# Substitutions in a minibinder against a putative pseudouridine methyltransferase

The target is a putative pseudouridine methyltransferase from Vibrio atlanticus: MRSFVLRARAAPTESKLILEGVGQDAHTEILAHTLMNTIFVAQSHRENVTVHLVLESTKDFSRTITFDSNEITNIGGFHESALLSAVVRAVDASQGMIKEQTRQVEPGITVRTMSFEKLVKELAEDHQLYMMDKKGDFIRDAEIAENPCFLLTDHIPMPKKSYNSLKRLGTEKISLGPNMLFASQCVVLINNELDVRGF

The starting design is an 81-residue minibinder: SQYYYNLIVSLAVEFAAKSDDPEFRKELKAQLEKYGDDPDVRELIALLEKFEAGEISQKELRKQMIDTFVAIRERYRKANQ

Here is the predicted structure of the unmutated complex.
């Protein structure tokens, strides 16, 4: 079992704004490529993978879209337009939700009006949280818990107070090497290491 | 209608990505003409024809098509609730 959280600070929570950004804004590509590289491999999709996309560019509430690889039936493929269509459907389903609601979008896709902070606090109850940091243990040498959750960001860094909150939740630091990587690159390296270990 | 809603979302995403490609616009128009009796689809076709006639810019086409896809999608989304 493996979980991933993308904190998408630049991603809007309105489907019209997502559509207007397609082919124009980096945040749409980051969402799609992270989903693609987290759930899919060349011949099939992974099992026992959960991906949380936290869309934070909003006037009201962050939207947390959760993809369960074991339950997904209606994405239609792993190409960018199919993955973005699933995100658009989830954002559409979330319109009019009040604080801290949950709504089933379709099999394997759930949307919540839930902040990143509440999500990671919830996950910390039964997951070991990991964040990417050059000063962390190199992933090939690190002990990784049985139910790991890897925290990733889009191109906008988290505020310093978020790092303090994550530390208080017992979040451990993992290095993927000397270079700053895109979230989609990070998930490839993490998944490969976990695959080799038999997770 | 759930399948029609999904189709409308898929076309909107593809259009947003490919709206400046003449071959894509030609294929989209042909696909839309299969549903030419639907007034919402006729509005989409009319926007493509205005662009072809030089009456609106590429930027105007993209915005107005996306707005129309959003309006169609909202109507069918509510019908599925």
């Amino acid at each position: 079992m493996r979980s991933f959280v993308l904190r998408a600070r630049a991603a809007p929570t309105e489907s019209k704004l997502i559509l207007e950004g397609v082919g124009q804004d980096a945040h749409t590509e980051i969402l799609a490529h992270t989903l693609m590289n987290t759930i899919f491999v060349a011949q099939s999709h992974r099992e026992n993978v959960t991906v949380h996309l936290v869309l934070e560019s909003t006037k009201d509430f962050s939207r947390t879209i959760t993809f369960d690889s074991n339950e997904i039936t209606n994405i239609g493929g792993f190409h960018e337009s199919a993955l973005l269509s699933a995100v658009v459907r989830a954002v559409d389903a979330s319109q009019g939700m009040i604080k801290e609601q949950t709504r089933q979008v379709e099999p394997g896709i759930t949307v919540r009006t839930m902040s990143f902070e509440k999500l990671v606090k919830e996950l910390a109850e039964d997951h070991q949280l990991y964040m990417m940091d050059k000063k962390g243990d190199f992933i090939r040498d690190a002990e990784i818990a049985e139910n790991p959750c890897f925290l990733l960001t889009d191109h906008i860094p988290m505020p310093k107070k978020s790092y303090n909150s994550l530390k208080r939740l017992g979040t451990e630091k993992i290095s993927l090497g000397p270079n700053m990587l895109f979230a989609s690159q990070c998930v490839v390296l993490i998944n490969n290491e976990l695959d080799v270990r038999g997770f | 209608s759930q399948y029609y809603y999904n189709l409308i979302v898929s076309l909107a995403v593809e259009f947003a990505a490919k709206s400046d490609d003449p071959e894509f616009r030609k294929e989209l128009k042909a696909q839309l003409e299969k549903y030419g009796d639907d007034p919402d689809v006729r509005e989409l076709i009319a926007l493509l024809e205005k662009f072809e006639a030089g009456e609106i810019s590429q930027k105007e086409l993209r915005k107005q098509m996306i707005d129309t896809f959003v309006a169609i999608r909202e109507r069918y989304r509510k019908a599925n609730q």

The site spans two mostly helical stretches of the target. One holds Ser15, Lys16, Leu19 and Glu20 and runs into a loop bearing Val22 and Gln24. The other holds Ser81, Leu84, Ser85, Val88, Arg89 and Asp92, with Gln95 just beyond. The binder meets them with helices 1 and 4.

All structures and binding effects here are computed predictions, not laboratory measurements. Each candidate is compared with the template, the best design so far.

## Candidate 1: S10D

How does S10D rate as a change to binding?

Result: Neutral, the model predicts. Binder Ser10, in helix 1, only grazes target Ser85. Aspartate hydrogen-bonds to that serine and forms a salt bridge with target Arg89. However, binder Tyr5 stops resting against Arg89, and binder Arg73 loses its hydrogen bond to target Ser15, so gains and losses may cancel. The template stays.

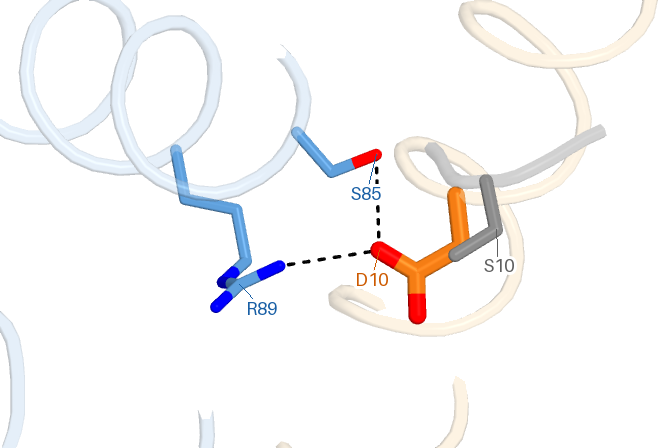
Binder S10D, with the old side chain gray, the new one orange, and target Ser85 and Arg89 blue. These views use one predicted model apiece and draw its polar contacts as dashes; the text counts only contacts that most of the models share.

## Candidate 2: A17V

Is A17V likely to harm binding?

Result: No, it is predicted to be neutral. Binder Ala17, in helix 1, brushes target Val22. Valine also reaches target Glu80 and Ser81, but just as lightly, so it probably buries too little surface to matter. The substitution is not kept.

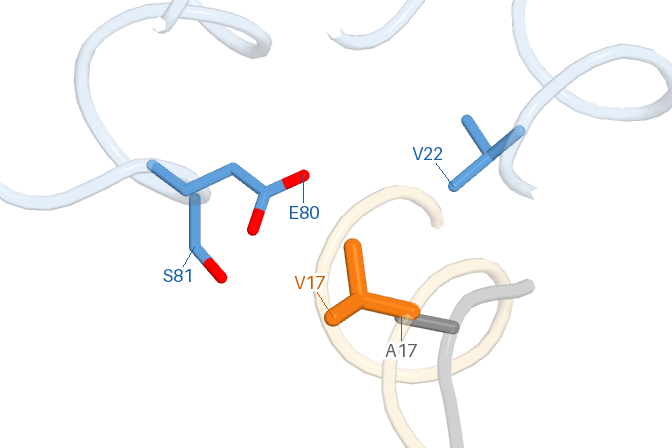
Binder A17V beside target Val22, Glu80 and Ser81.

## Candidate 3: Y5I and R62N

Would the variant with Y5I and R62N bind more weakly than the template, or more strongly?

Result: Far more weakly, according to the prediction. Binder Tyr5, in helix 1, lies against target Arg89 and hydrogen-bonds to target Asp92. Binder Arg62, in helix 4, hydrogen-bonds to the target backbone at Glu20 and Val22 and leans on Gln24. Neither shorter replacement keeps a lasting contact. The loss cannot be apportioned between them, and both are dropped.

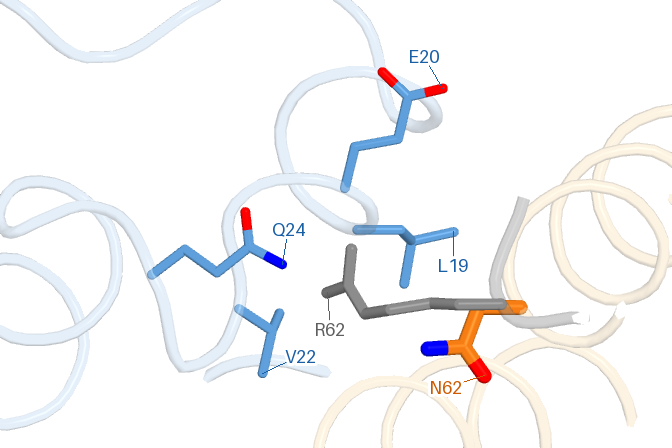
Binder R62N beside target Leu19, Glu20, Val22 and Gln24.

## Candidate 4: D67R

What happens to binding in the D67R variant?

Result: It is expected to stay put. Binder Asp67, in helix 4, forms a salt bridge with target Lys16 but sits near the negative target Glu20. Arginine removes that repulsion, yet gives up the bridge and puts a positive charge beside Lys16. With both charges nearby on the target, either choice seems a compromise. Asp67 stays.

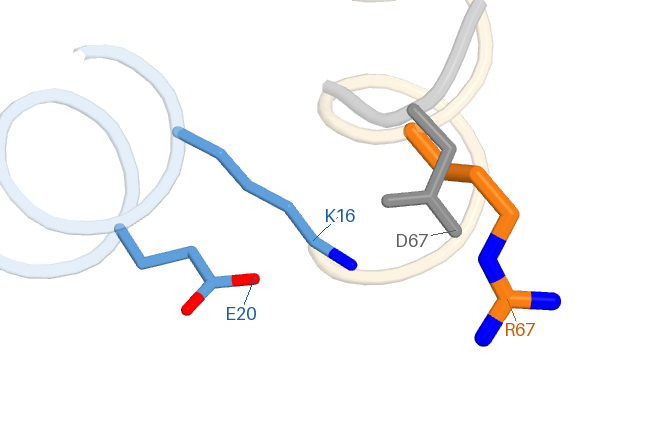
Binder D67R beside target Lys16 and Glu20.

## Candidate 5: R62L

Should R62L be considered a gain-of-binding variant?

Result: No, it loses predicted binding. Leucine's side chain cannot donate the hydrogen bonds that binder Arg62 gives to the target backbone at Glu20 and Val22, and it only skims target Gln24. This suggests that the start of the target's loop needs a long, polar partner. The template keeps Arg62.

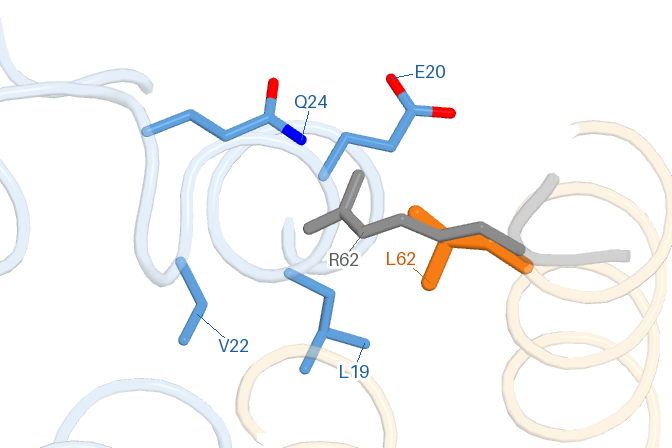
Binder R62L beside target Leu19, Glu20, Val22 and Gln24.

## Candidate 6: A16F

How is the effect of A16F on binding best characterised?

Result: Unfavourable: modelled binding suffers greatly. Binder Ala16, in helix 1, fits against target Val22. Phenylalanine touches both Val22 and target Leu19, but binder Ala12 and Val13 lose their hold on Leu19, and binder Arg62 loses its hydrogen bond to target Glu20. The ring appears to disturb an already close fit, and it is not kept.

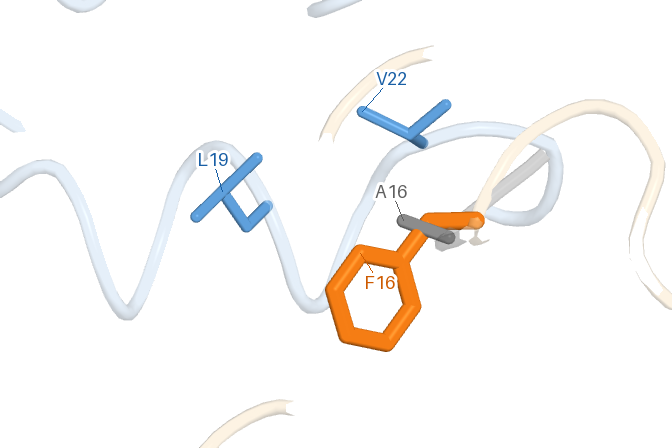
Binder A16F beside target Leu19 and Val22.

## Candidate 7: R75N

How does R75N rate as a change to binding?

Result: Slightly beneficial, the model predicts. Binder position 75 lies in helix 4, but neither arginine nor asparagine there stays in touch with the target. The contacts do not explain this small gain. R75N joins the template.

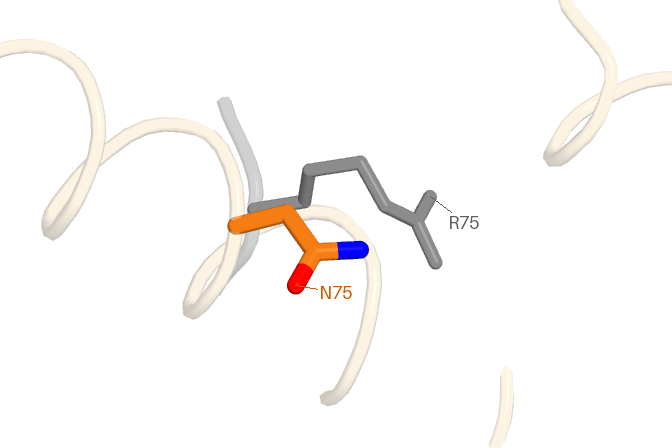
Binder R75N, with no target residue close enough to be drawn.

## Candidate 8: D37G

Is D37G likely to harm binding?

Result: No, it is predicted to be beneficial. Binder position 37 sits in a loop and has no stable target contact before or after. Glycine allows backbone angles that other residues find difficult and might ease the loop, but the interface itself offers no explanation. D37G is carried forward with R75N.

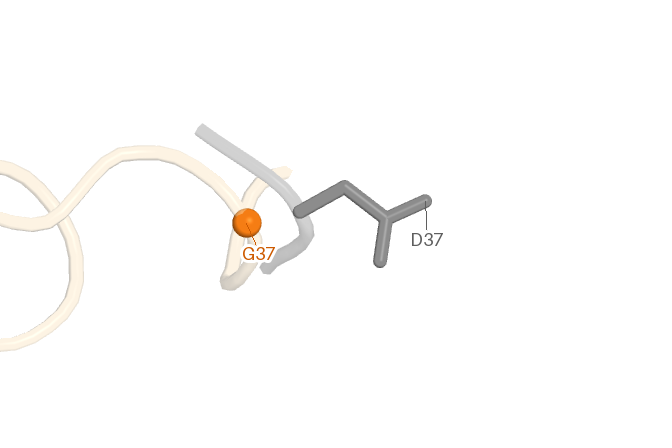
Binder D37G, with no target residue near enough to show.

## Candidate 9: E33K

Would the E33K variant bind more weakly than the template, or more strongly?

Result: Probably neither; computed binding is roughly equal. Binder position 33, in helix 2, does not engage the target with either charge. Elsewhere, binder Asn6 settles against target Arg89 and binder Glu14 hydrogen-bonds to target Ser81, without evident benefit. The template is unchanged.

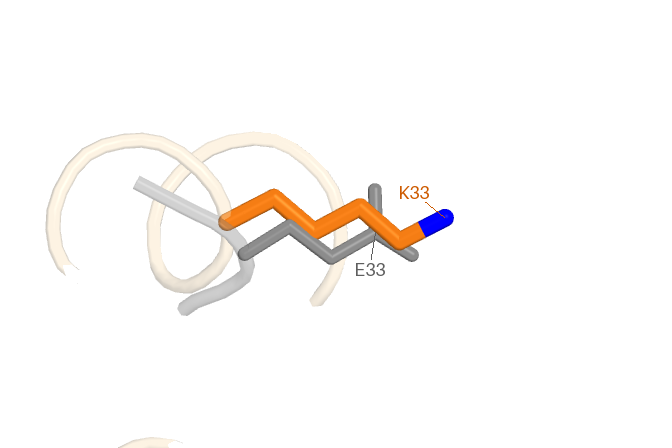
Binder E33K, with no target residue within drawing range.

## Candidate 10: S10Q

What happens to binding in the S10Q variant?

Result: It is expected to hold level. Glutamine at binder position 10 is longer than serine but still only grazes target Ser85, so the extra reach apparently finds no useful partner. Packing shifts a little elsewhere, and the substitution is not adopted.

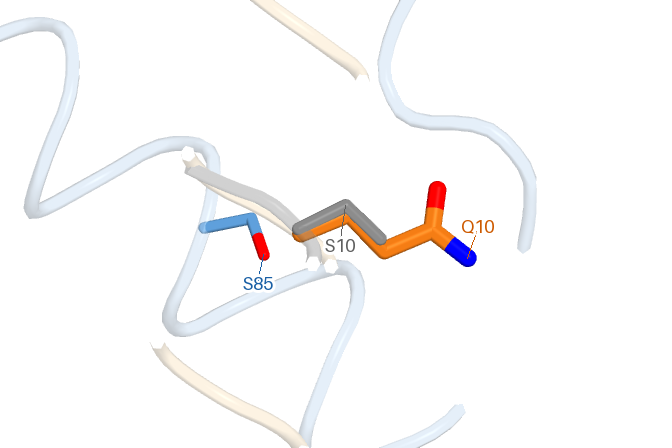
Binder S10Q beside target Ser85.

## Candidate 11: E14M

Should E14M be considered a gain-of-binding variant?

Result: No, its predicted effect is neutral. Binder Glu14, in helix 1, makes only glancing contact with target Ser81, as does methionine. Added packing elsewhere, including binder Lys18 against target Phe78, brings no clear advantage. The position seems peripheral, and Glu14 stays.

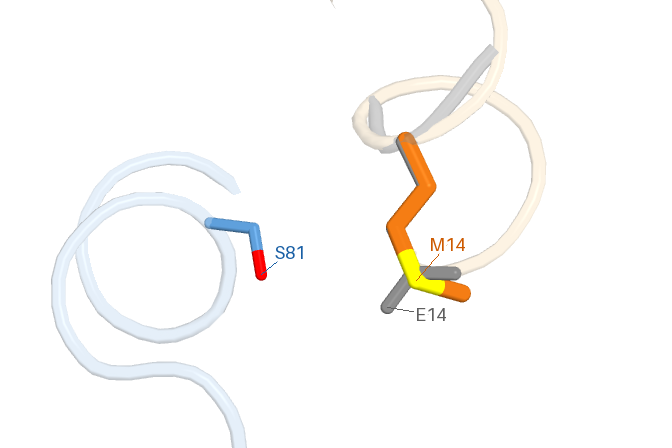
Binder E14M beside target Ser81.

## Candidate 12: R62H

How is the effect of R62H on binding best characterised?

Result: Unfavourable: modelled binding falls sharply. Histidine can form hydrogen bonds, but it keeps none of binder Arg62's contacts with target Glu20, Val22 and Gln24, probably for lack of reach. Binder Ile66 also parts from target Leu19 and Glu20, and binder Val13 from target Leu84. The arginine may therefore help seat the surrounding interface, and it is retained.

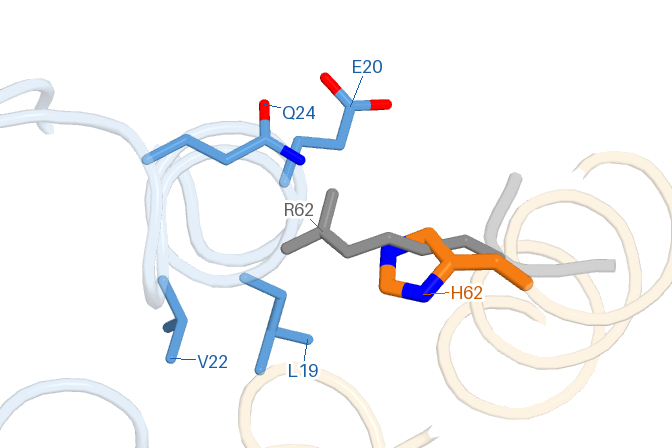
Binder R62H beside target Leu19, Glu20, Val22 and Gln24.

## Candidate 13: V9D and V13H

How do V9D and V13H together rate as a change to binding?

Result: Very harmful, the model predicts. In helix 1, binder Val9 nestles against target Ser85, Val88 and Arg89, and binder Val13 against target Leu19, Ser81, Leu84 and Ser85. The variant cannot be placed reliably on the target, so its contacts are unknown. Burying a charge and a larger polar ring against this partly hydrophobic surface is plausibly costly, though neither substitution can be blamed alone. Both are dropped.

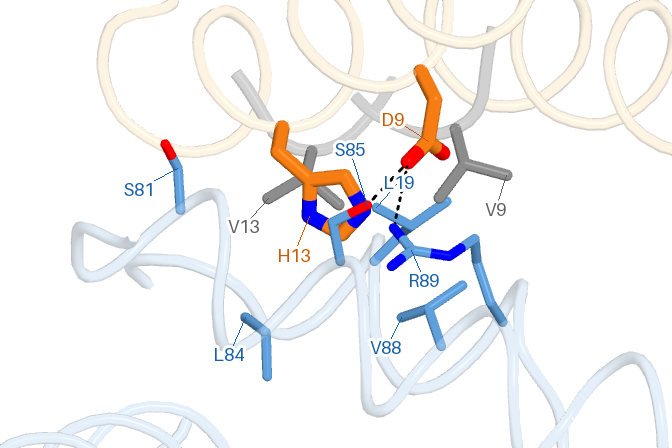
Binder V9D and V13H beside target Leu19, Ser81, Leu84, Ser85, Val88 and Arg89.

## Candidate 14: S10D and R73M

Are S10D and R73M together likely to harm binding?

Result: No, they are predicted to be strongly beneficial. Binder Asp10 turns a light touch on target Ser85 into a hydrogen bond. In helix 4, binder Arg73 has a hydrogen bond to target Ser15 and a salt bridge with target Asp92; methionine gives these up and rests against Asp92. Binder Arg77, a turn away, gains a hydrogen bond to the target's Asp92 backbone and packing against Gln95.

Removing one arginine may let its neighbour settle better. Still, S10D alone is neutral on the starting design and R73M is never tried alone, so the credit belongs to the pair. Both enter the template.

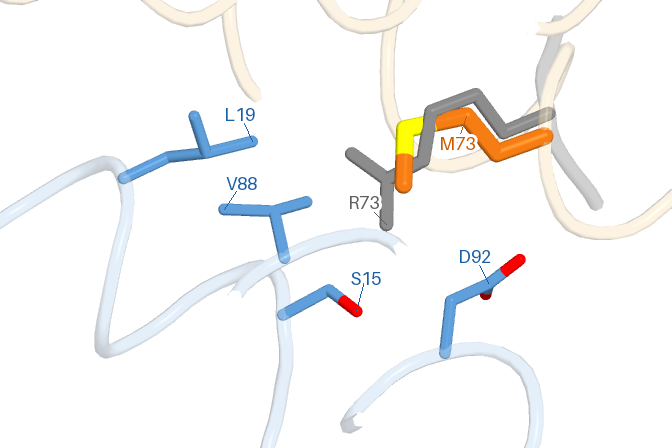
Binder R73M beside target Ser15, Leu19, Val88 and Asp92.

## Which design comes out best?

The best design carries S10D, D37G, R73M and R75N. It is predicted to bind far better than the starting design, and its interface is modelled with confidence.

Its sequence is: SQYYYNLIVDLAVEFAAKSDDPEFRKELKAQLEKYGGDPDVRELIALLEKFEAGEISQKELRKQMIDTFVAIMENYRKANQ

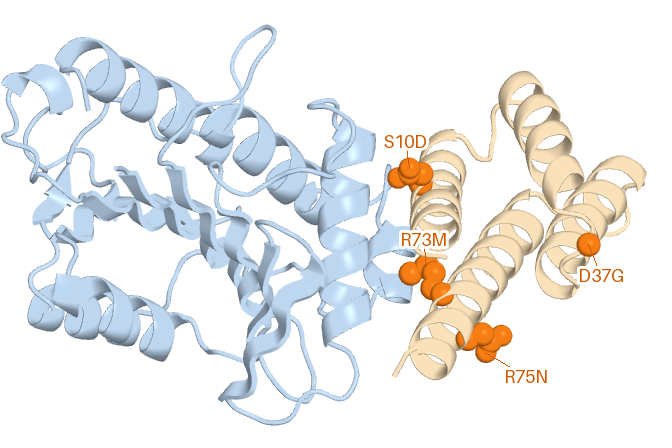
The final complex, with the target pale blue, the binder pale orange, and the side chains that differ from the start as orange spheres.

## What does this target want from a binder?

The predictions favour compact, nonpolar side chains on binder helix 1. Val9, Ala12, Val13 and Ala16 cover the target's Leu19, Val22, Leu84 and Val88, helped by binder Ile66 from helix 4. Polar contacts flank this patch. The best supported is binder Arg62, whose long side chain donates hydrogen bonds to the target backbone at Leu19, Glu20 and Val22. Binder Tyr5 hydrogen-bonds to target Asp92, and binder Asp67 pairs with target Lys16, although position 67 tolerates a charge reversal.

The models also favour binder Asp10 and Met73 together, with binder Arg77 engaging target Asp92 and Gln95. Without any steady target contact, binder Gly37 helps too, as does Asn75 slightly.

The predictions argue against shortening binder Arg62, placing a bulky ring at position 16, or making positions 9 and 13 polar together. The substitutions tried at binder positions 14, 17 and 33 change little. An added contact is best judged alongside whatever its neighbours gain or lose.